An antibody Fv against a soluble lytic murein transglycosylase-like protein

An arginine, set between a cysteine and a leucine, stands out in one loop of the target, a soluble lytic murein transglycosylase-like protein from Nitrobacteraceae. Arginine can offer a partner a positive charge, hydrogen bond donors and a flat face for packing. Nothing that follows has been measured: every structure and every effect on binding is a computed prediction.

Target sequence: MKRLISAVAIAAVMGTSLPAFGSDIRSIIDAAADAQGIPRALAHAVVKVESNYNCRLRGRAGERGIMQVKPATAREVGVTGNLFDCATGARAGMAYLRLAISRGGSGCAGVSLYQRGVYARPRCTAYGQKVMRAFAAMH

Starting Fv: VH: QVQLVQSGAEVKKPGASVKVSCKAFGYTFTDNLIHWVRQAPGQGLEWVGWILPEDGITNYAQKFQGRVTMTRDTSISTAYMELSRLRSDDTAVYYCAREDYDDDGTAYFAYWGQGTMVTVSS VL: DIQMTQSPSSVSASVGDRVTIACRASQSISNFLNWYQQRPGKAPQLLIYAASSLQSGVPSRFSGSGSGTDFTLTINSLQPEDFATYYCQQTIGSRATFGGGTKLEIK

Modelled complex:
Amino acid sequence: MKRLISAVAIAAVMGTSLPAFGSDIRSIIDAAADAQGIPRALAHAVVKVESNYNCRLRGRAGERGIMQVKPATAREVGVTGNLFDCATGARAGMAYLRLAISRGGSGCAGVSLYQRGVYARPRCTAYGQKVMRAFAAMH
Amino acid sequence: QVQLVQSGAEVKKPGASVKVSCKAFGYTFTDNLIHWVRQAPGQGLEWVGWILPEDGITNYAQKFQGRVTMTRDTSISTAYMELSRLRSDDTAVYYCAREDYDDDGTAYFAYWGQGTMVTVSS
Amino acid sequence: DIQMTQSPSSVSASVGDRVTIACRASQSISNFLNWYQQRPGKAPQLLIYAASSLQSGVPSRFSGSGSGTDFTLTINSLQPEDFATYYCQQTIGSRATFGGGTKLEIK
Repeated sequence: MKRLISAVAIAAVMGTSLPAFGSDIRSIIDAAADAQGIPRALAHAVVKVESNYNCRLRGRAGERGIMQVKPATAREVGVTGNLFDCATGARAGMAYLRLAISRGGSGCAGVSLYQRGVYARPRCTAYGQKVMRAFAAMH
Repeated sequence: QVQLVQSGAEVKKPGASVKVSCKAFGYTFTDNLIHWVRQAPGQGLEWVGWILPEDGITNYAQKFQGRVTMTRDTSISTAYMELSRLRSDDTAVYYCAREDYDDDGTAYFAYWGQGTMVTVSS
Repeated sequence: DIQMTQSPSSVSASVGDRVTIACRASQSISNFLNWYQQRPGKAPQLLIYAASSLQSGVPSRFSGSGSGTDFTLTINSLQPEDFATYYCQQTIGSRATFGGGTKLEIK
């Protein structure tokens, strides 16, 4: 069985406007982003939009934690554990964001799949625009 | 209209346990985290932990690990905090508070219970 | 865990004065900083969230500023009802912690 898609290595872009958080939260997000080859500034932009760094956030449709991941989505990307744990939530969210970027690219259309679902047709939505604005402000 | 109503004052001896209740009104109880915060006489606010009423998932401050248990009964919209192996320095007013969010997801405590005085004396 | 340090621990002021209260976090917390007022015998009440946003119903003489590690609550033109204890609170991550409090006394 052949490998379907080569991992796209996205070099981390160290922006001067990355949020100045304590080492615990920044390190967690950066580690999860690096593990998936996602630029740190883009990862922080998604986290900002999804939860504003609140690991305790529960969304109305059952989204959980720092990256607002549903339990079913976490299972799909092979992440187990408490999604309100900052590291677990970040790991699950970054894995799903990797899938979104792999299908729709690293711009607005691909980022929009994070909210719409990775099986949707890629297109730039208001969500993706919000993330891309936050991303631009972080570098 | 949102209101949190707590159980009455308690007097306990060292080594006992206490269970404080917090009944929620005016919103869907399972939608928001409930935090517990205590205040010893003349002292500041000390965070004890939180519970998500939907799933019963909890997070406790390190200081209280092993002595505190937070539970809820969703059929009566009530959260509970039980503190075991009480000591005289557990004497405090114990508050419950609902976590609310702004449009960006920033968290704050807009609604508090009236507080429950727990006195631990020999 | 993140430590929150308030200063001063108490301050005496007169009606009409301007007072500032400082809060410092042991690590950066961005703008995840809230301010509460507590009157004697009462539960705390939210004044300011997200460092600078006034809660609904809070008088405009209250303002907050800061980001990162250093934050300030300012009360302009003190009123008799403002004599209370003030607490800062951080809400980043999975926990929440309070500063030690600042008691504002009439003098």

Binder residues carry the prefix H: or L: for the heavy or light chain, and target residues carry none. Numbering is sequential along each chain and follows no antibody scheme. Each mutant is made from, and compared with, the working design, the best variant up to that point. At first this is the starting Fv, which has no reliable modelled position on the target.

The mutation L:p.Gly93Ile, in CDR-L3, reduces predicted binding. It exchanges the most flexible residue for a bulky, branched one, which may restrict the loop. Neither version is placed with confidence, however, so no contact can be blamed.

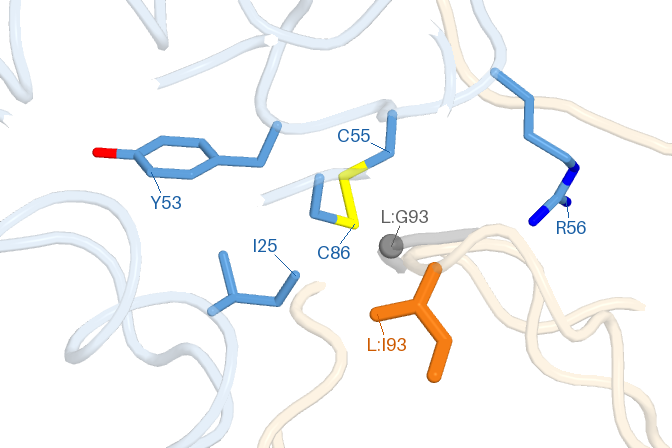
L:p.Gly93Ile, with the old residue in gray, the new side chain in orange, and target Ile25, Tyr53, Cys55, Arg56 and Cys86 in blue. Here and below, any dashes link polar atoms that lie close in one sampled model; only those that persist from model to model count as bonds in the text.

With H:p.Ile57Trp, in CDR-H2, computed binding goes down. Tryptophan offers more hydrophobic surface than isoleucine, but that helps only where a matching surface awaits it. The docking remains uncertain and the cause unknown.

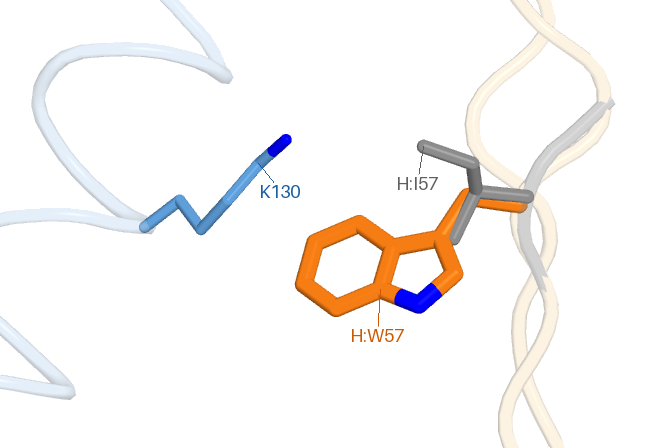
H:p.Ile57Trp with target Lys130, the old binder laid onto the new pose.

In the same loop, H:p.Asp55Lys is predicted to impair binding. The charge reversal could be unfavorable near a basic part of the target, although neither model is dependable enough to show this.

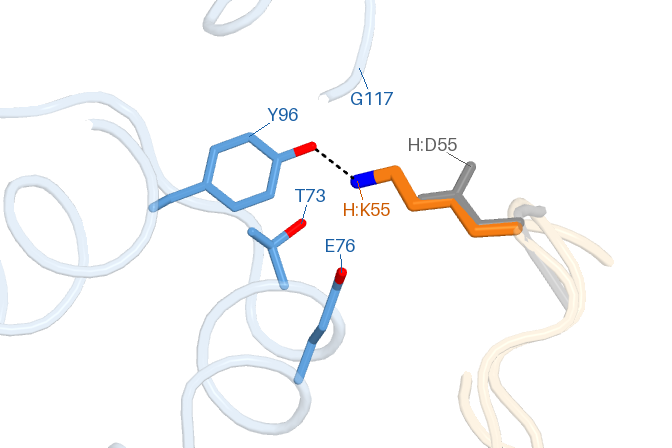
H:p.Asp55Lys with target Thr73, Glu76, Tyr96 and Gly117, the old binder laid onto the new pose.

The L:p.Gly93Asn mutant is a poorer predicted binder, again without a settled placement. Since a polar and a hydrophobic replacement both fare worse than glycine, the position may need its small size or backbone freedom.

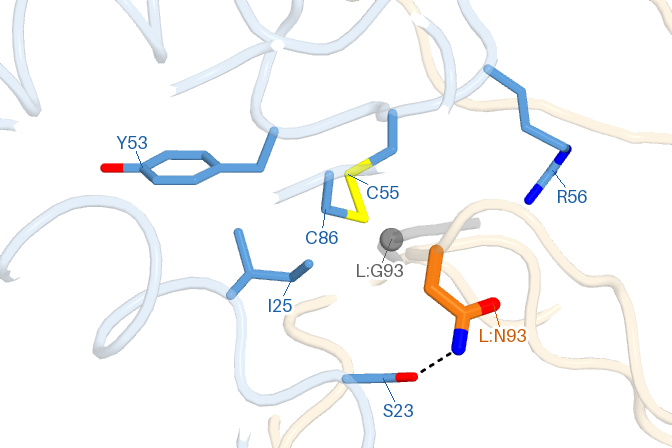
L:p.Gly93Asn with target Ser23, Ile25, Tyr53, Cys55, Arg56 and Cys86.

H:p.Glu54Phe, in CDR-H2, is expected to reduce affinity. There are no trustworthy contacts to compare, but together with the result at H:Asp55 it suggests that the negative charge of this loop is useful. The starting Fv remains the working design.

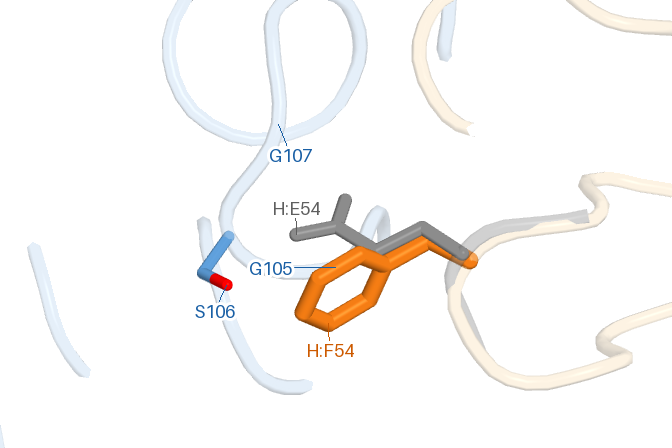
H:p.Glu54Phe with target Gly105, Ser106 and Gly107, the old binder laid onto the new pose.

With L:p.Phe32His, in CDR-L1, predicted binding is greatly improved. The Fv now takes up a well-defined position, in which L:His32 rests against target Asn52 and forms a hydrogen bond to its backbone. Histidine keeps a flat ring while adding polar nitrogens that phenylalanine lacks, which plausibly suits the exposed peptide groups of a loop. This mutant becomes the working design.

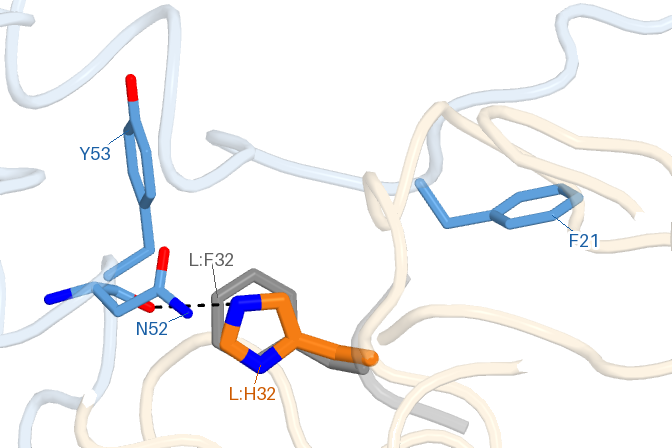
L:p.Phe32His with target Phe21, Asn52 and Tyr53.

H:p.Leu33Phe, in CDR-H1, leaves predicted binding essentially unchanged. Leucine touches target Arg56, whereas phenylalanine also reaches Phe84. H:Trp50 meets Phe84 too, and H:Tyr101 gains hydrogen bonds to the backbone of Arg56 and Arg58. In return, H:Glu54 and H:Glu99 stop packing against Arg58 and Arg56, respectively, and L:Gly93 loses its backbone hydrogen bond with Tyr53. Gains and losses appear to cancel, and the mutation is not adopted.

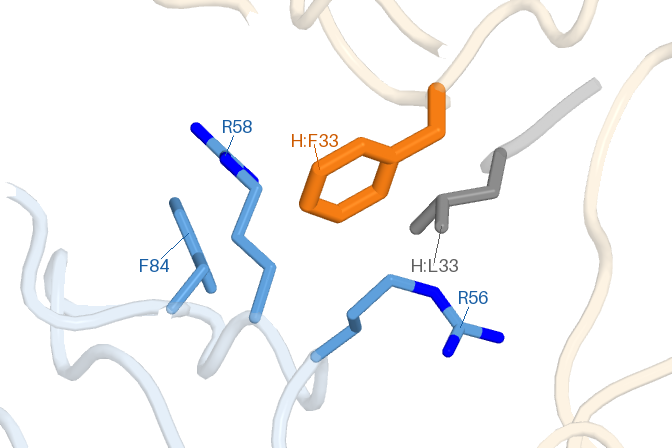
H:p.Leu33Phe with target Arg56, Arg58 and Phe84.

L:p.Thr91Tyr, in CDR-L3, makes a poorer predicted binder. The hydrogen bond from this residue's backbone to target Arg56 survives, but Asn52 loses its packing with H:Asp104 and its hydrogen bond with H:Thr106. The large ring may disturb CDR-H3, so that a light chain mutation costs heavy chain contacts.

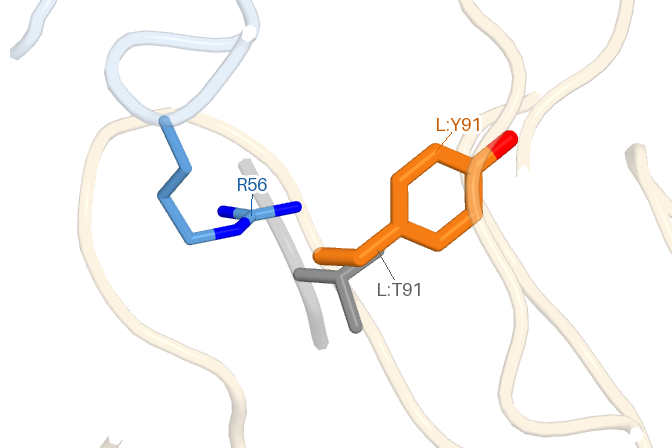
L:p.Thr91Tyr with target Arg56.

After L:p.Ser30Ala, in CDR-L1, computed binding stays about level. Neither residue makes a lasting contact with the target, so removing the hydroxyl presumably costs little. The working design keeps serine.

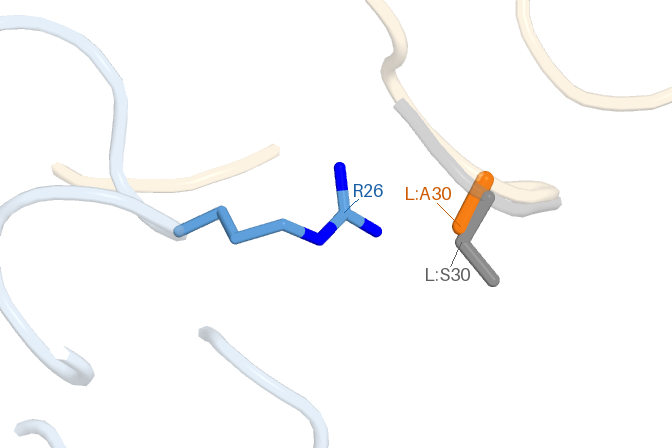
L:p.Ser30Ala with target Arg26.

H:p.Gly105Asn, in CDR-H3, is expected to enhance affinity. Glycine offers only a hydrogen bond from its backbone to target Asn54. Asparagine preserves that bond and also lies against Ser51 and Leu57, while neighboring H:Asp104 trades its packing on Asn52 for a hydrogen bond made through its own backbone. The new side chain probably fills space that glycine leaves empty. H:Asn105 joins L:His32 in the working design.

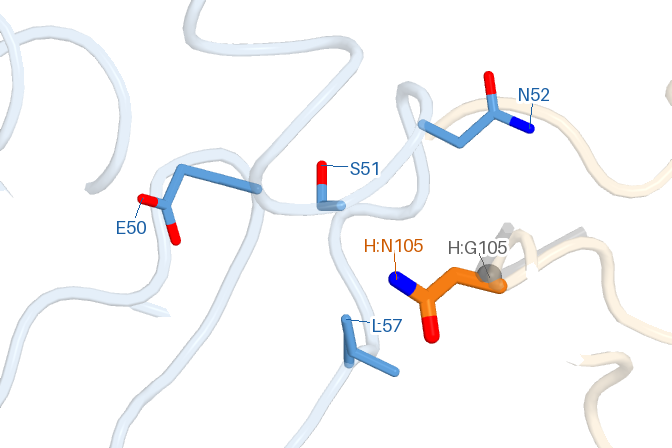
H:p.Gly105Asn with target Glu50, Ser51, Asn52 and Leu57.

With L:p.Thr91Ser, predicted binding is about the same. Serine only grazes target Asn54 and Arg56, and the backbone hydrogen bond to Arg56 disappears, as do those between L:Gly93 and Tyr53 and Cys55. The heavy chain may compensate: H:His35 meets Arg56, H:Trp50 meets Phe84, and H:Glu54 exchanges packing against Arg58 for a salt bridge with Arg64. Threonine stays.

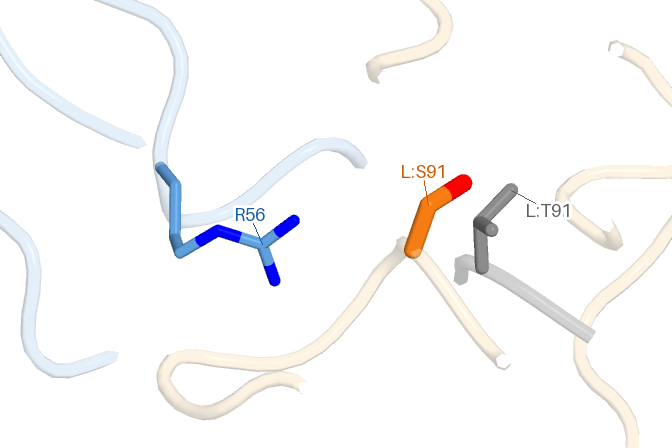
L:p.Thr91Ser with target Arg56.

L:p.Thr91Leu has no clear effect on computed binding. Leucine keeps the backbone hydrogen bond to target Arg56 and adds packing against it, but the backbone of L:Arg95 loses its own bond to that arginine. The position thus seems to tolerate small or aliphatic side chains better than the tyrosine ring. The working design is unaltered.

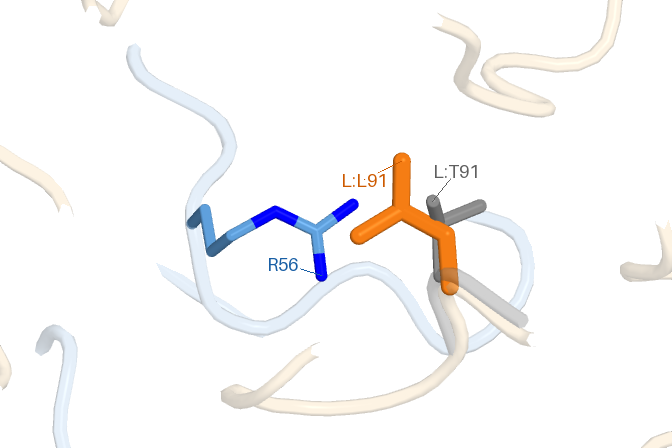
L:p.Thr91Leu with target Arg56.

The H:p.Leu33Met mutant is neither a better nor a poorer predicted binder. Methionine extends the contact from target Arg56 to Phe84, H:Trp50 and H:Ile57 settle against Phe84 and Asn82, respectively, and H:Glu54 pairs with Arg64. These gains are apparently offset, since H:Glu54 loses packing with Arg58, H:Glu99 loses packing with Arg56, and L:Gly93 loses its backbone bond with Tyr53. Methionine is not carried forward.

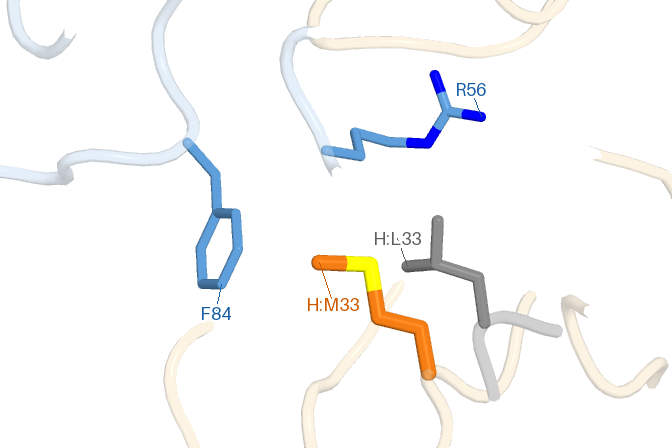
H:p.Leu33Met with target Arg56 and Phe84.

L:p.Ile92Phe, in CDR-L3, is expected to leave affinity much as it is. Isoleucine already lies against target Ile25 and Tyr53. The ring retains those contacts and reaches Arg26, which also gains a hydrogen bond with the backbone of L:Ser28. Extending this edge of the interface seems to add little, and isoleucine is retained.

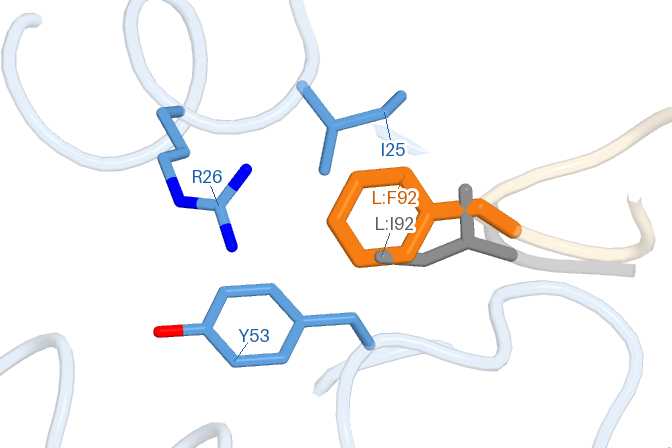
L:p.Ile92Phe with target Ile25, Arg26 and Tyr53.

When H:p.Leu33Phe is made in the working design that now contains H:Asn105, computed binding goes up. As before, the ring spans target Arg56 and Phe84, H:Trp50 meets Phe84, and the same contacts of H:Glu54, H:Glu99 and L:Gly93 are lost. This time H:His35 also comes against Arg56, and the backbone of H:Asp31 forms a hydrogen bond to Arg58.

Reaching Phe84 cannot be the whole explanation, because methionine and the earlier phenylalanine mutant both do so without benefit. A rigid ring may suit the flat arginine and phenylalanine groups best once H:Asn105 supports the target loop, although the contacts do not establish this. A mutation that is neutral in one background can evidently count in another, and H:Phe33 enters the working design.

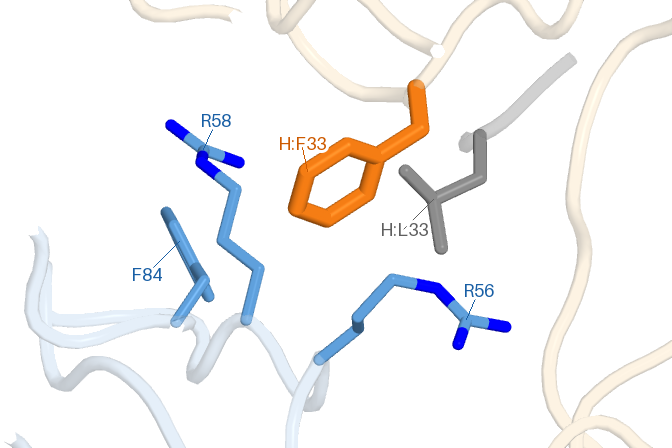
H:p.Leu33Phe with target Arg56, Arg58 and Phe84.

L:p.His32Lys is predicted to impair binding. In the working design, histidine bonds to the backbone of target Asn52 and leans on Asn54, whereas lysine merely touches Asn52. Elsewhere, H:Asn105 gains a hydrogen bond to the Ser51 backbone and L:Ser94 meets Asp85, but H:Tyr101 loses packing with Arg58, and the hydrogen bonds from L:Thr91 to Arg56 and from L:Ser94 to Phe84 disappear. As phenylalanine and lysine both fall short, the position probably needs a compact ring and hydrogen bonding ability together. Histidine stays.

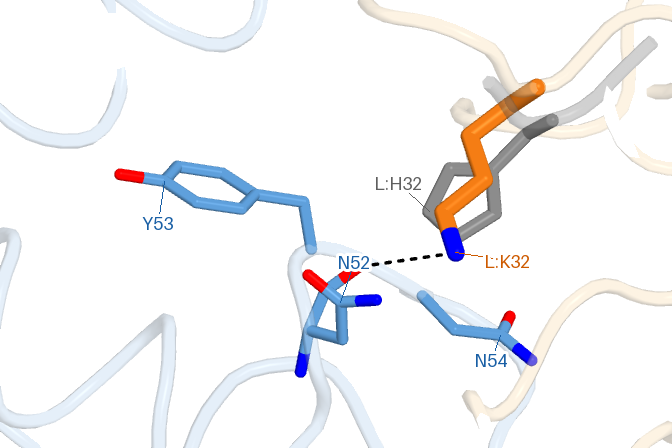
L:p.His32Lys with target Asn52, Tyr53 and Asn54.

The best design of the series is L:p.Phe32His + H:p.Gly105Asn + H:p.Leu33Phe. It is a far better predicted binder than the starting Fv, and its interface is modelled with confidence.

Final Fv: VH: QVQLVQSGAEVKKPGASVKVSCKAFGYTFTDNFIHWVRQAPGQGLEWVGWILPEDGITNYAQKFQGRVTMTRDTSISTAYMELSRLRSDDTAVYYCAREDYDDDNTAYFAYWGQGTMVTVSS VL: DIQMTQSPSSVSASVGDRVTIACRASQSISNHLNWYQQRPGKAPQLLIYAASSLQSGVPSRFSGSGSGTDFTLTINSLQPEDFATYYCQQTIGSRATFGGGTKLEIK

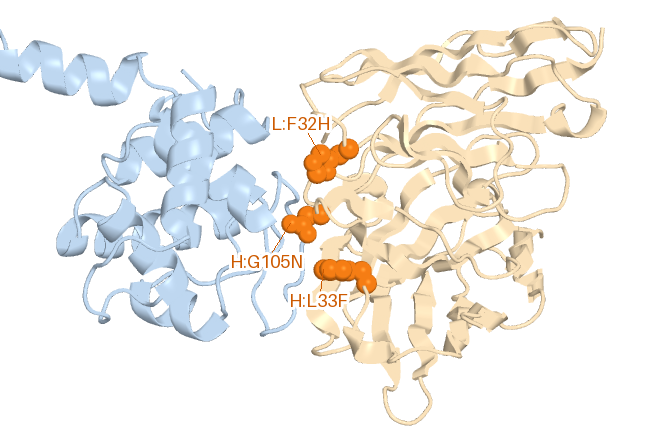
The whole final complex, with the target in pale blue, the binder in pale orange, and the side chains that differ from the start as orange spheres.

The predictions favor a binder that grips the target loop from Asn52 to Arg58 and surrounds Arg56. In the final model, that arginine forms a salt bridge with H:Glu99, lies against the rings of H:Phe33, H:His35 and H:Trp50, and bonds to the backbone of L:Thr91 and L:Gly93. The clearest preference is for a small polar ring, L:His32, at the backbone of Asn52. A modest side chain, H:Asn105, is favored beside Ser51 and Leu57, and in its presence so is the aromatic H:Phe33 against Arg56 and Phe84.

Around this center, the model places hydrophobic H:Trp50, H:Leu52 and H:Ile57 on target Phe84, and L:Ile92 on Ile25 and Tyr53. The hydroxyls of H:Tyr101 and L:Ser94 bond to the target backbone, while acidic H:Glu54 pairs with Arg58 and Arg64, and H:Asp55 with Arg64. The predictions argue against phenylalanine or lysine in place of L:His32, and against tyrosine in place of L:Thr91. They also disfavor removing the CDR-H2 acids, enlarging H:Ile57 to tryptophan, or replacing L:Gly93 with isoleucine or asparagine, though these results come from uncertainly docked models. Added contacts alone are a weak guide to predicted binding, because a gain at one position often comes with a loss at another.